Biochemist: The target is a MarR family protein from Actinomycetes: MTEDDDRMVLLRFVERFALVLRESGMPPMPARVLAYALADDADRYTAGDLARGLDVSPAAISGAVRLLVSLRLLSREREPGTRSDLYVLDDRDLWSRFMGTELATLERFEEAAASGVEVLGAHRPGGRRLAETRDFLAFLREELTAALARWPAERDRRAAARAAESSRATARRPAGQKG

The starting minibinder is: SDEETAEAFAEIAEPLAPFAESDDINGEVAEKLREFQETHGFKGPYDFVYEVANNVDVDDETLEKLVRVFFGQ

Structural biologist: All structures and outcomes here are computed rather than measured, and each effect comes from comparing predicted interfaces.

Biochemist: What does L63A do in the binder's helix 4?

Structural biologist: It ranks far lower than the starting design, which remains the reference. The leucine rests against target R66 and S70, and with alanine no reliable complex is predicted. The small methyl group probably leaves that space underfilled.

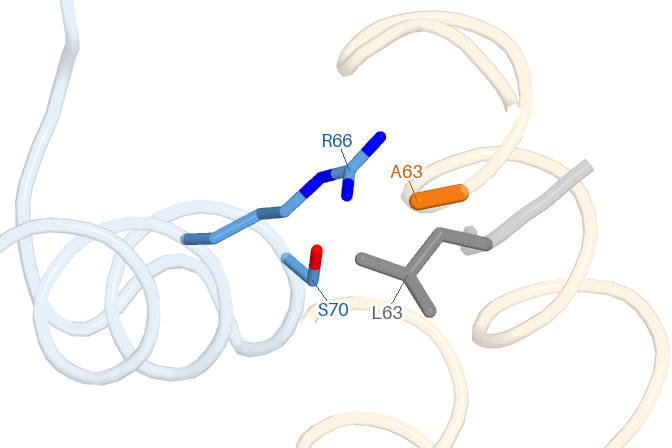
L63A by target R66 and S70, with the old side chain gray, the new one orange and target residues blue. Dashes in these pictures mark polar contacts in a single prediction; some don't hold up in repeat predictions, and the text doesn't count them.

Biochemist: How about N54D in helix 3, D59E in the following loop and F71V in helix 4?

Structural biologist: This mutant comes out behind in the prediction. Binder positions 54 and 59 only graze the target, before and after. Valine keeps the phenylalanine's contacts with target L71 and T101, perhaps covering them less fully, but no mutation can be singled out.

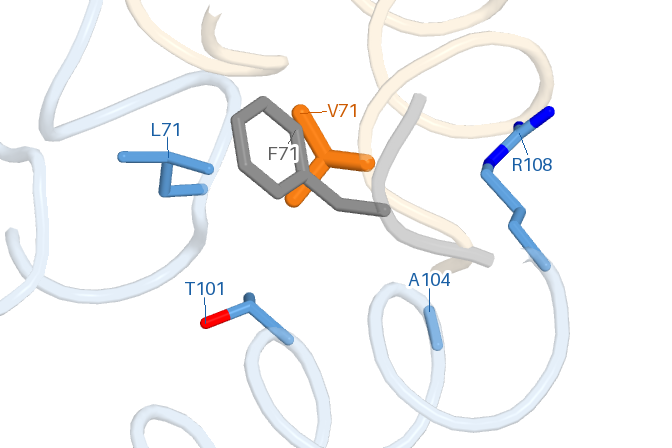
F71V near target L71, T101, A104 and R108.

Biochemist: And V49I, in helix 3?

Structural biologist: It outperforms the reference in silico and replaces it. Both side chains lie against target L67, and isoleucine's extra carbon plausibly fits that hydrophobic surface more snugly. Binder F71 also reaches target A104, while binder V69 loses its backbone hydrogen bond to target R108.

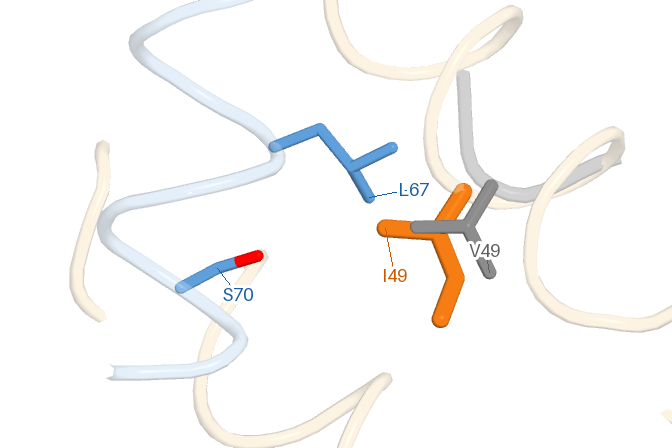
V49I beside target L67 and S70.

Biochemist: What comes of D47A, A53F and N54M, all in helix 3?

Structural biologist: They rank about level with the reference and are not kept. Binder positions 47 and 54 stay marginal. At 53, a backbone hydrogen bond to target R66 gives way to phenylalanine packing on G63, R66 and L67, so gains and losses may cancel.

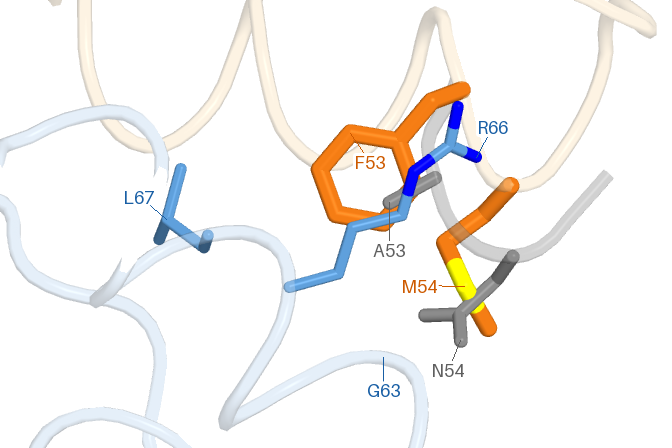
A53F and N54M near target G63, R66 and L67.

Biochemist: What about N54S with L63Y?

Structural biologist: The pair falls far behind in the prediction. Binder position 54 still only skims the target. Tyrosine touches target R66 and S70, but binder A53 loses its hydrogen bond to R66, and binder E64 and V67 lose packing contacts. The larger ring may crowd its neighbors out of place.

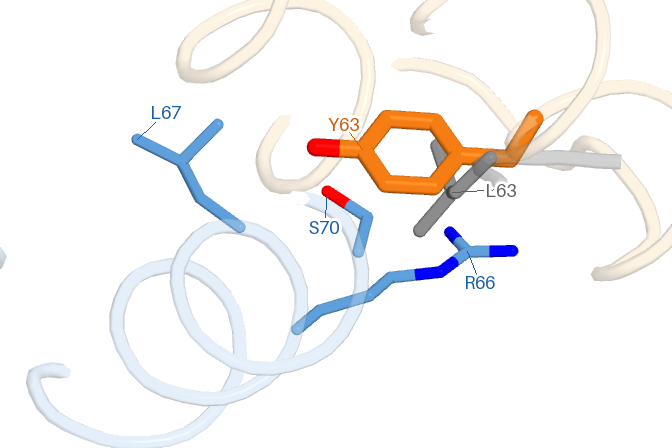
L63Y with target R66, L67 and S70.

Biochemist: Suppose we combine D59N, L63E and F71L.

Structural biologist: That ranks far lower, without a dependable binding pose. Binder D59 is peripheral in the reference, whereas L63 contacts target R66, and F71 contacts target L71, T101 and A104. A carboxylate may be a poor substitute for leucine's nonpolar packing even beside an arginine, though its effect isn't isolated.

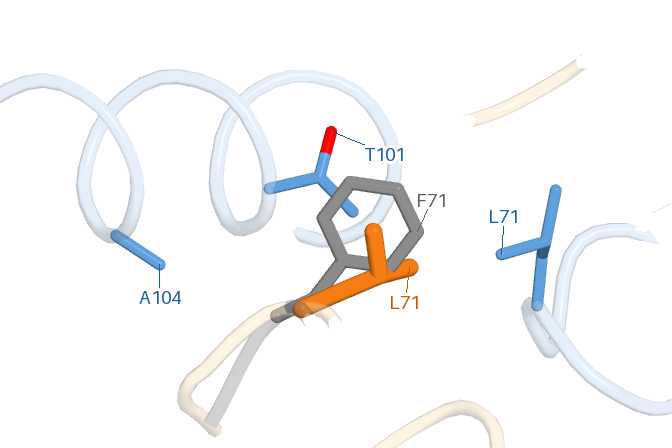
F71L near target L71, T101 and A104.

Biochemist: And Y46H, in helix 3, with L63K?

Structural biologist: In silico, they underperform by a wide margin, and the binder cannot be placed with confidence. The tyrosine lies across target S24, G25, M26 and L71 and hydrogen-bonds to T101 and E102. Histidine may cover too little of this patch, while lysine would bring positive charge beside target R66. Either could be responsible.

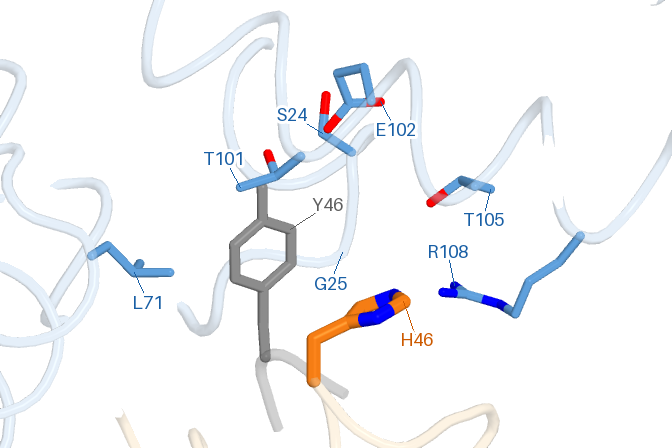
Y46H, overlaid on the reference pose, near target S24, G25, L71, T101, E102 and R108.

Biochemist: How does Y46M fare with T62V, in helix 4?

Structural biologist: It comes out ahead in the prediction and becomes the reference. Methionine gives up the tyrosine's hydrogen bonds but nestles against target G25, M26, L71 and T101, suggesting that a flexible nonpolar chain suits this patch. Binder position 62 has no consistent target contact either way, yet valine could still contribute.

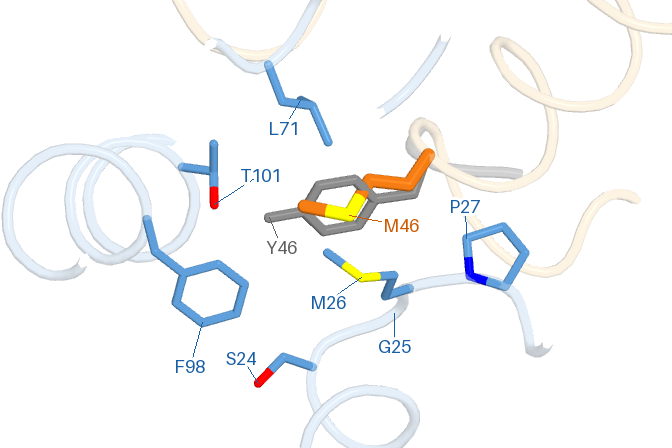
Y46M among target S24, G25, M26, P27, L71, F98 and T101.

Biochemist: What happens with Y50H, in helix 3, plus F71L?

Structural biologist: The mutant ranks far below the reference. Tyrosine spans target P27, P30, G63, A64 and L67, and histidine loses A64. Leucine only brushes target L71, A104 and R108, where phenylalanine sits firmly on L71, T101 and A104. Both changes probably bury less nonpolar surface.

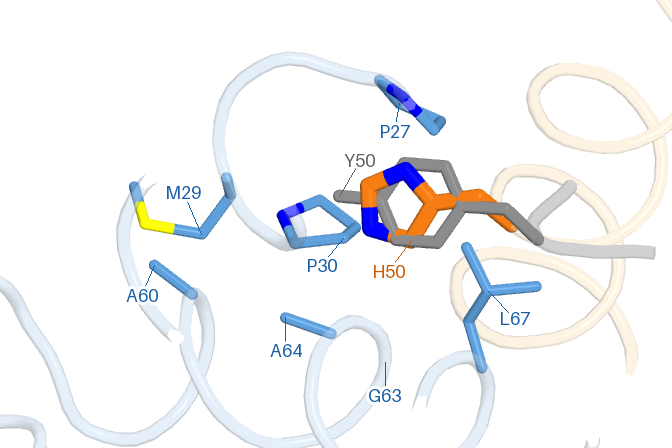
Y50H near target P27, P30, G63, A64 and L67.

Biochemist: And Y50R with A53E?

Structural biologist: These land far behind in the prediction, which yields no trustworthy complex. Arginine would put charge on the proline and leucine surface that the tyrosine covers. Glutamate adds another charge where binder A53 bonds through its backbone to target R66. Their effects can't be separated.

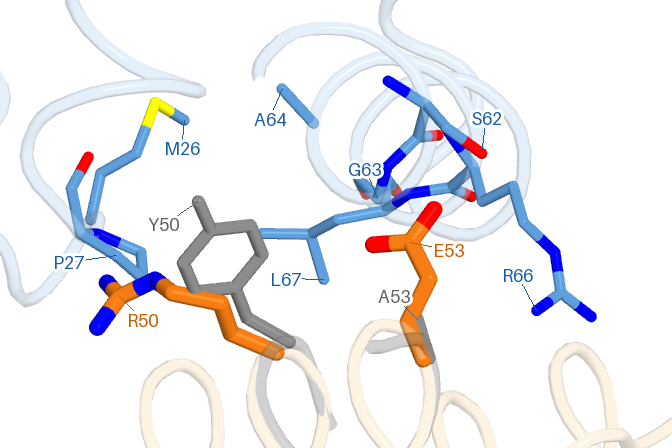
Y50R and A53E, overlaid on the reference pose, near target P27, G63, A64, R66 and L67.

Biochemist: What of M46A, N54D and, in helix 4, D60V?

Structural biologist: Together they rank much lower, and the docking is uncertain. Alanine removes most of the side chain that meets target M26 and L71, and valine cannot form the aspartate's salt bridges with target R66 and R76. Both seem likelier causes than the peripheral N54D.

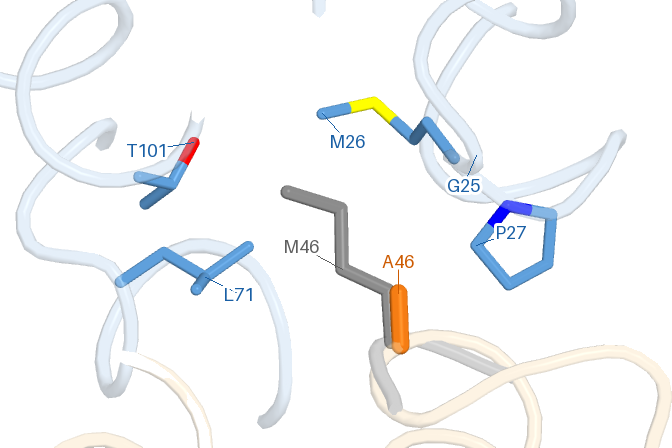
M46A, overlaid on the reference pose, near target G25, M26, P27, L71 and T101.

Biochemist: How about E7A and F9Q in helix 1, with V67A in helix 4?

Structural biologist: This mutant ranks higher, so all three carry forward. Binder positions 7 and 9 make no lasting target contact, and alanine at 67 keeps target S70 but loses L71. Binder E11 gains a salt bridge to target R108 and binder A53 now packs against target R66, while binder E64 leaves S70. The binder may settle differently, but no single mutation earns the credit.

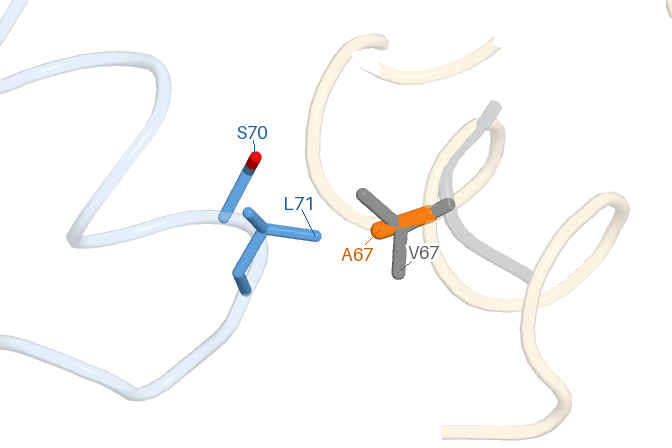
V67A beside target S70 and L71.

Biochemist: What do E14R in helix 1, I49V and F71L do?

Structural biologist: They underperform heavily in silico. Binder position 14 stays off the interface, and 49 and 71 keep their partners with smaller side chains. The salt bridge from binder E11 to target R108 disappears, as does binder A53's packing on target R66. Nearby positive charge from the new arginine might disturb that bridge, and undoing V49I probably costs something too.

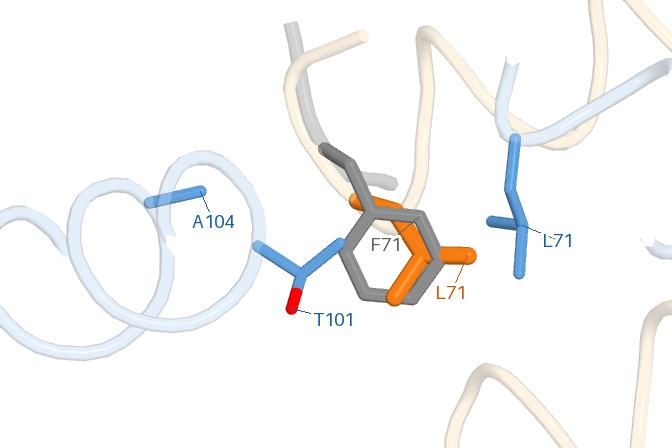
F71L with target L71, T101 and A104.

Biochemist: And V58A, in the loop between helices 3 and 4?

Structural biologist: It ranks far lower. The backbone hydrogen bond to target R66 survives, so the contacts don't explain the drop. Valine may help hold the binder's loop in shape.

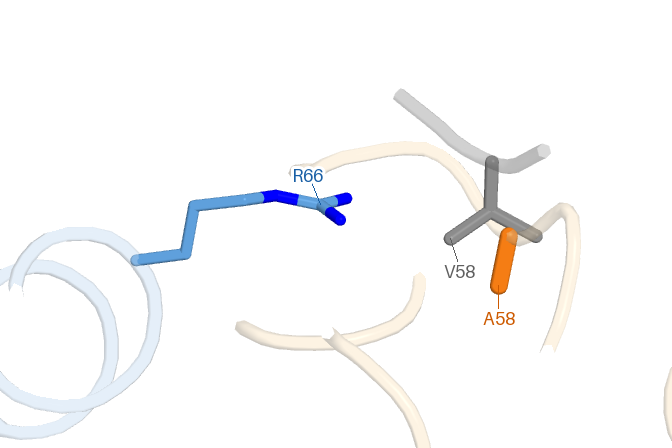
V58A beside target R66.

Biochemist: What about Q73Y, at the binder's C-terminus?

Structural biologist: The prediction is essentially a tie, so glutamine stays. Its hydrogen bond to the backbone of target R97 is exchanged for one to the backbone of S70, plus packing on L71 and R72. The two arrangements seem comparable.

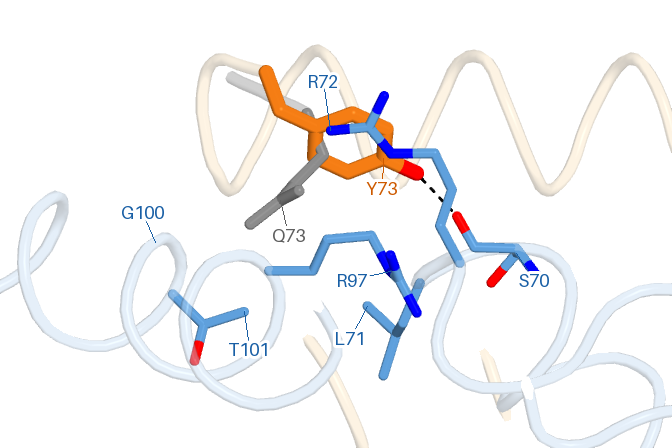
Q73Y near target S70, L71, R72 and R97.

Biochemist: Which design is best overall?

Structural biologist: The one carrying E7A, F9Q, Y46M, V49I, T62V and V67A ranks far higher than the start, with a confidently predicted interface. Its sequence is: SDEETAAAQAEIAEPLAPFAESDDINGEVAEKLREFQETHGFKGPMDFIYEVANNVDVDDEVLEKLARVFFGQ

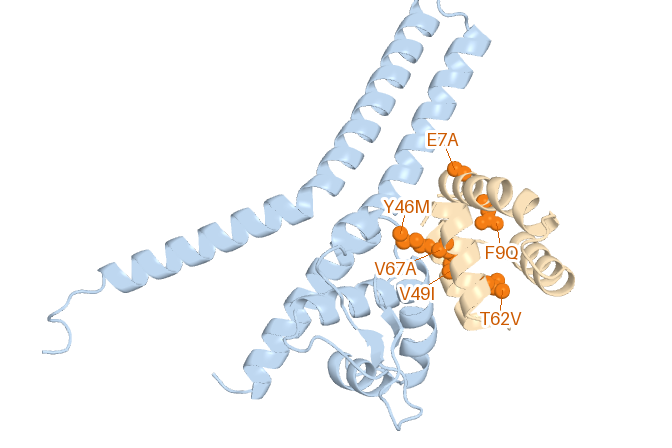
The final complex, with the target pale blue, the binder pale orange and side chains that differ from the start as orange spheres.

Biochemist: So what does this target want from a binder?

Structural biologist: The predictions favor well-fitted nonpolar side chains on helices 3 and 4: methionine at 46 against target M26 and L71, isoleucine at 49 against L67, tyrosine at 50 over P27 and P30, leucine at 63 against R66, and phenylalanine at 71 against L71 and T101. Alanine suffices at 67. Around this core, the favored design pairs binder D60 with target R66 and R76, and binder E11 with target R108, while the backbones of binder A53 and V58 hydrogen-bond to R66.

The predictions argue most directly against trimming binder L63 or V58 to alanine. Less certainly, because the mutations come in combination, they also disfavor charge or a large ring at 63, histidine or arginine at 50, histidine or alanine at 46, smaller residues at 71, and losing the acid at 60.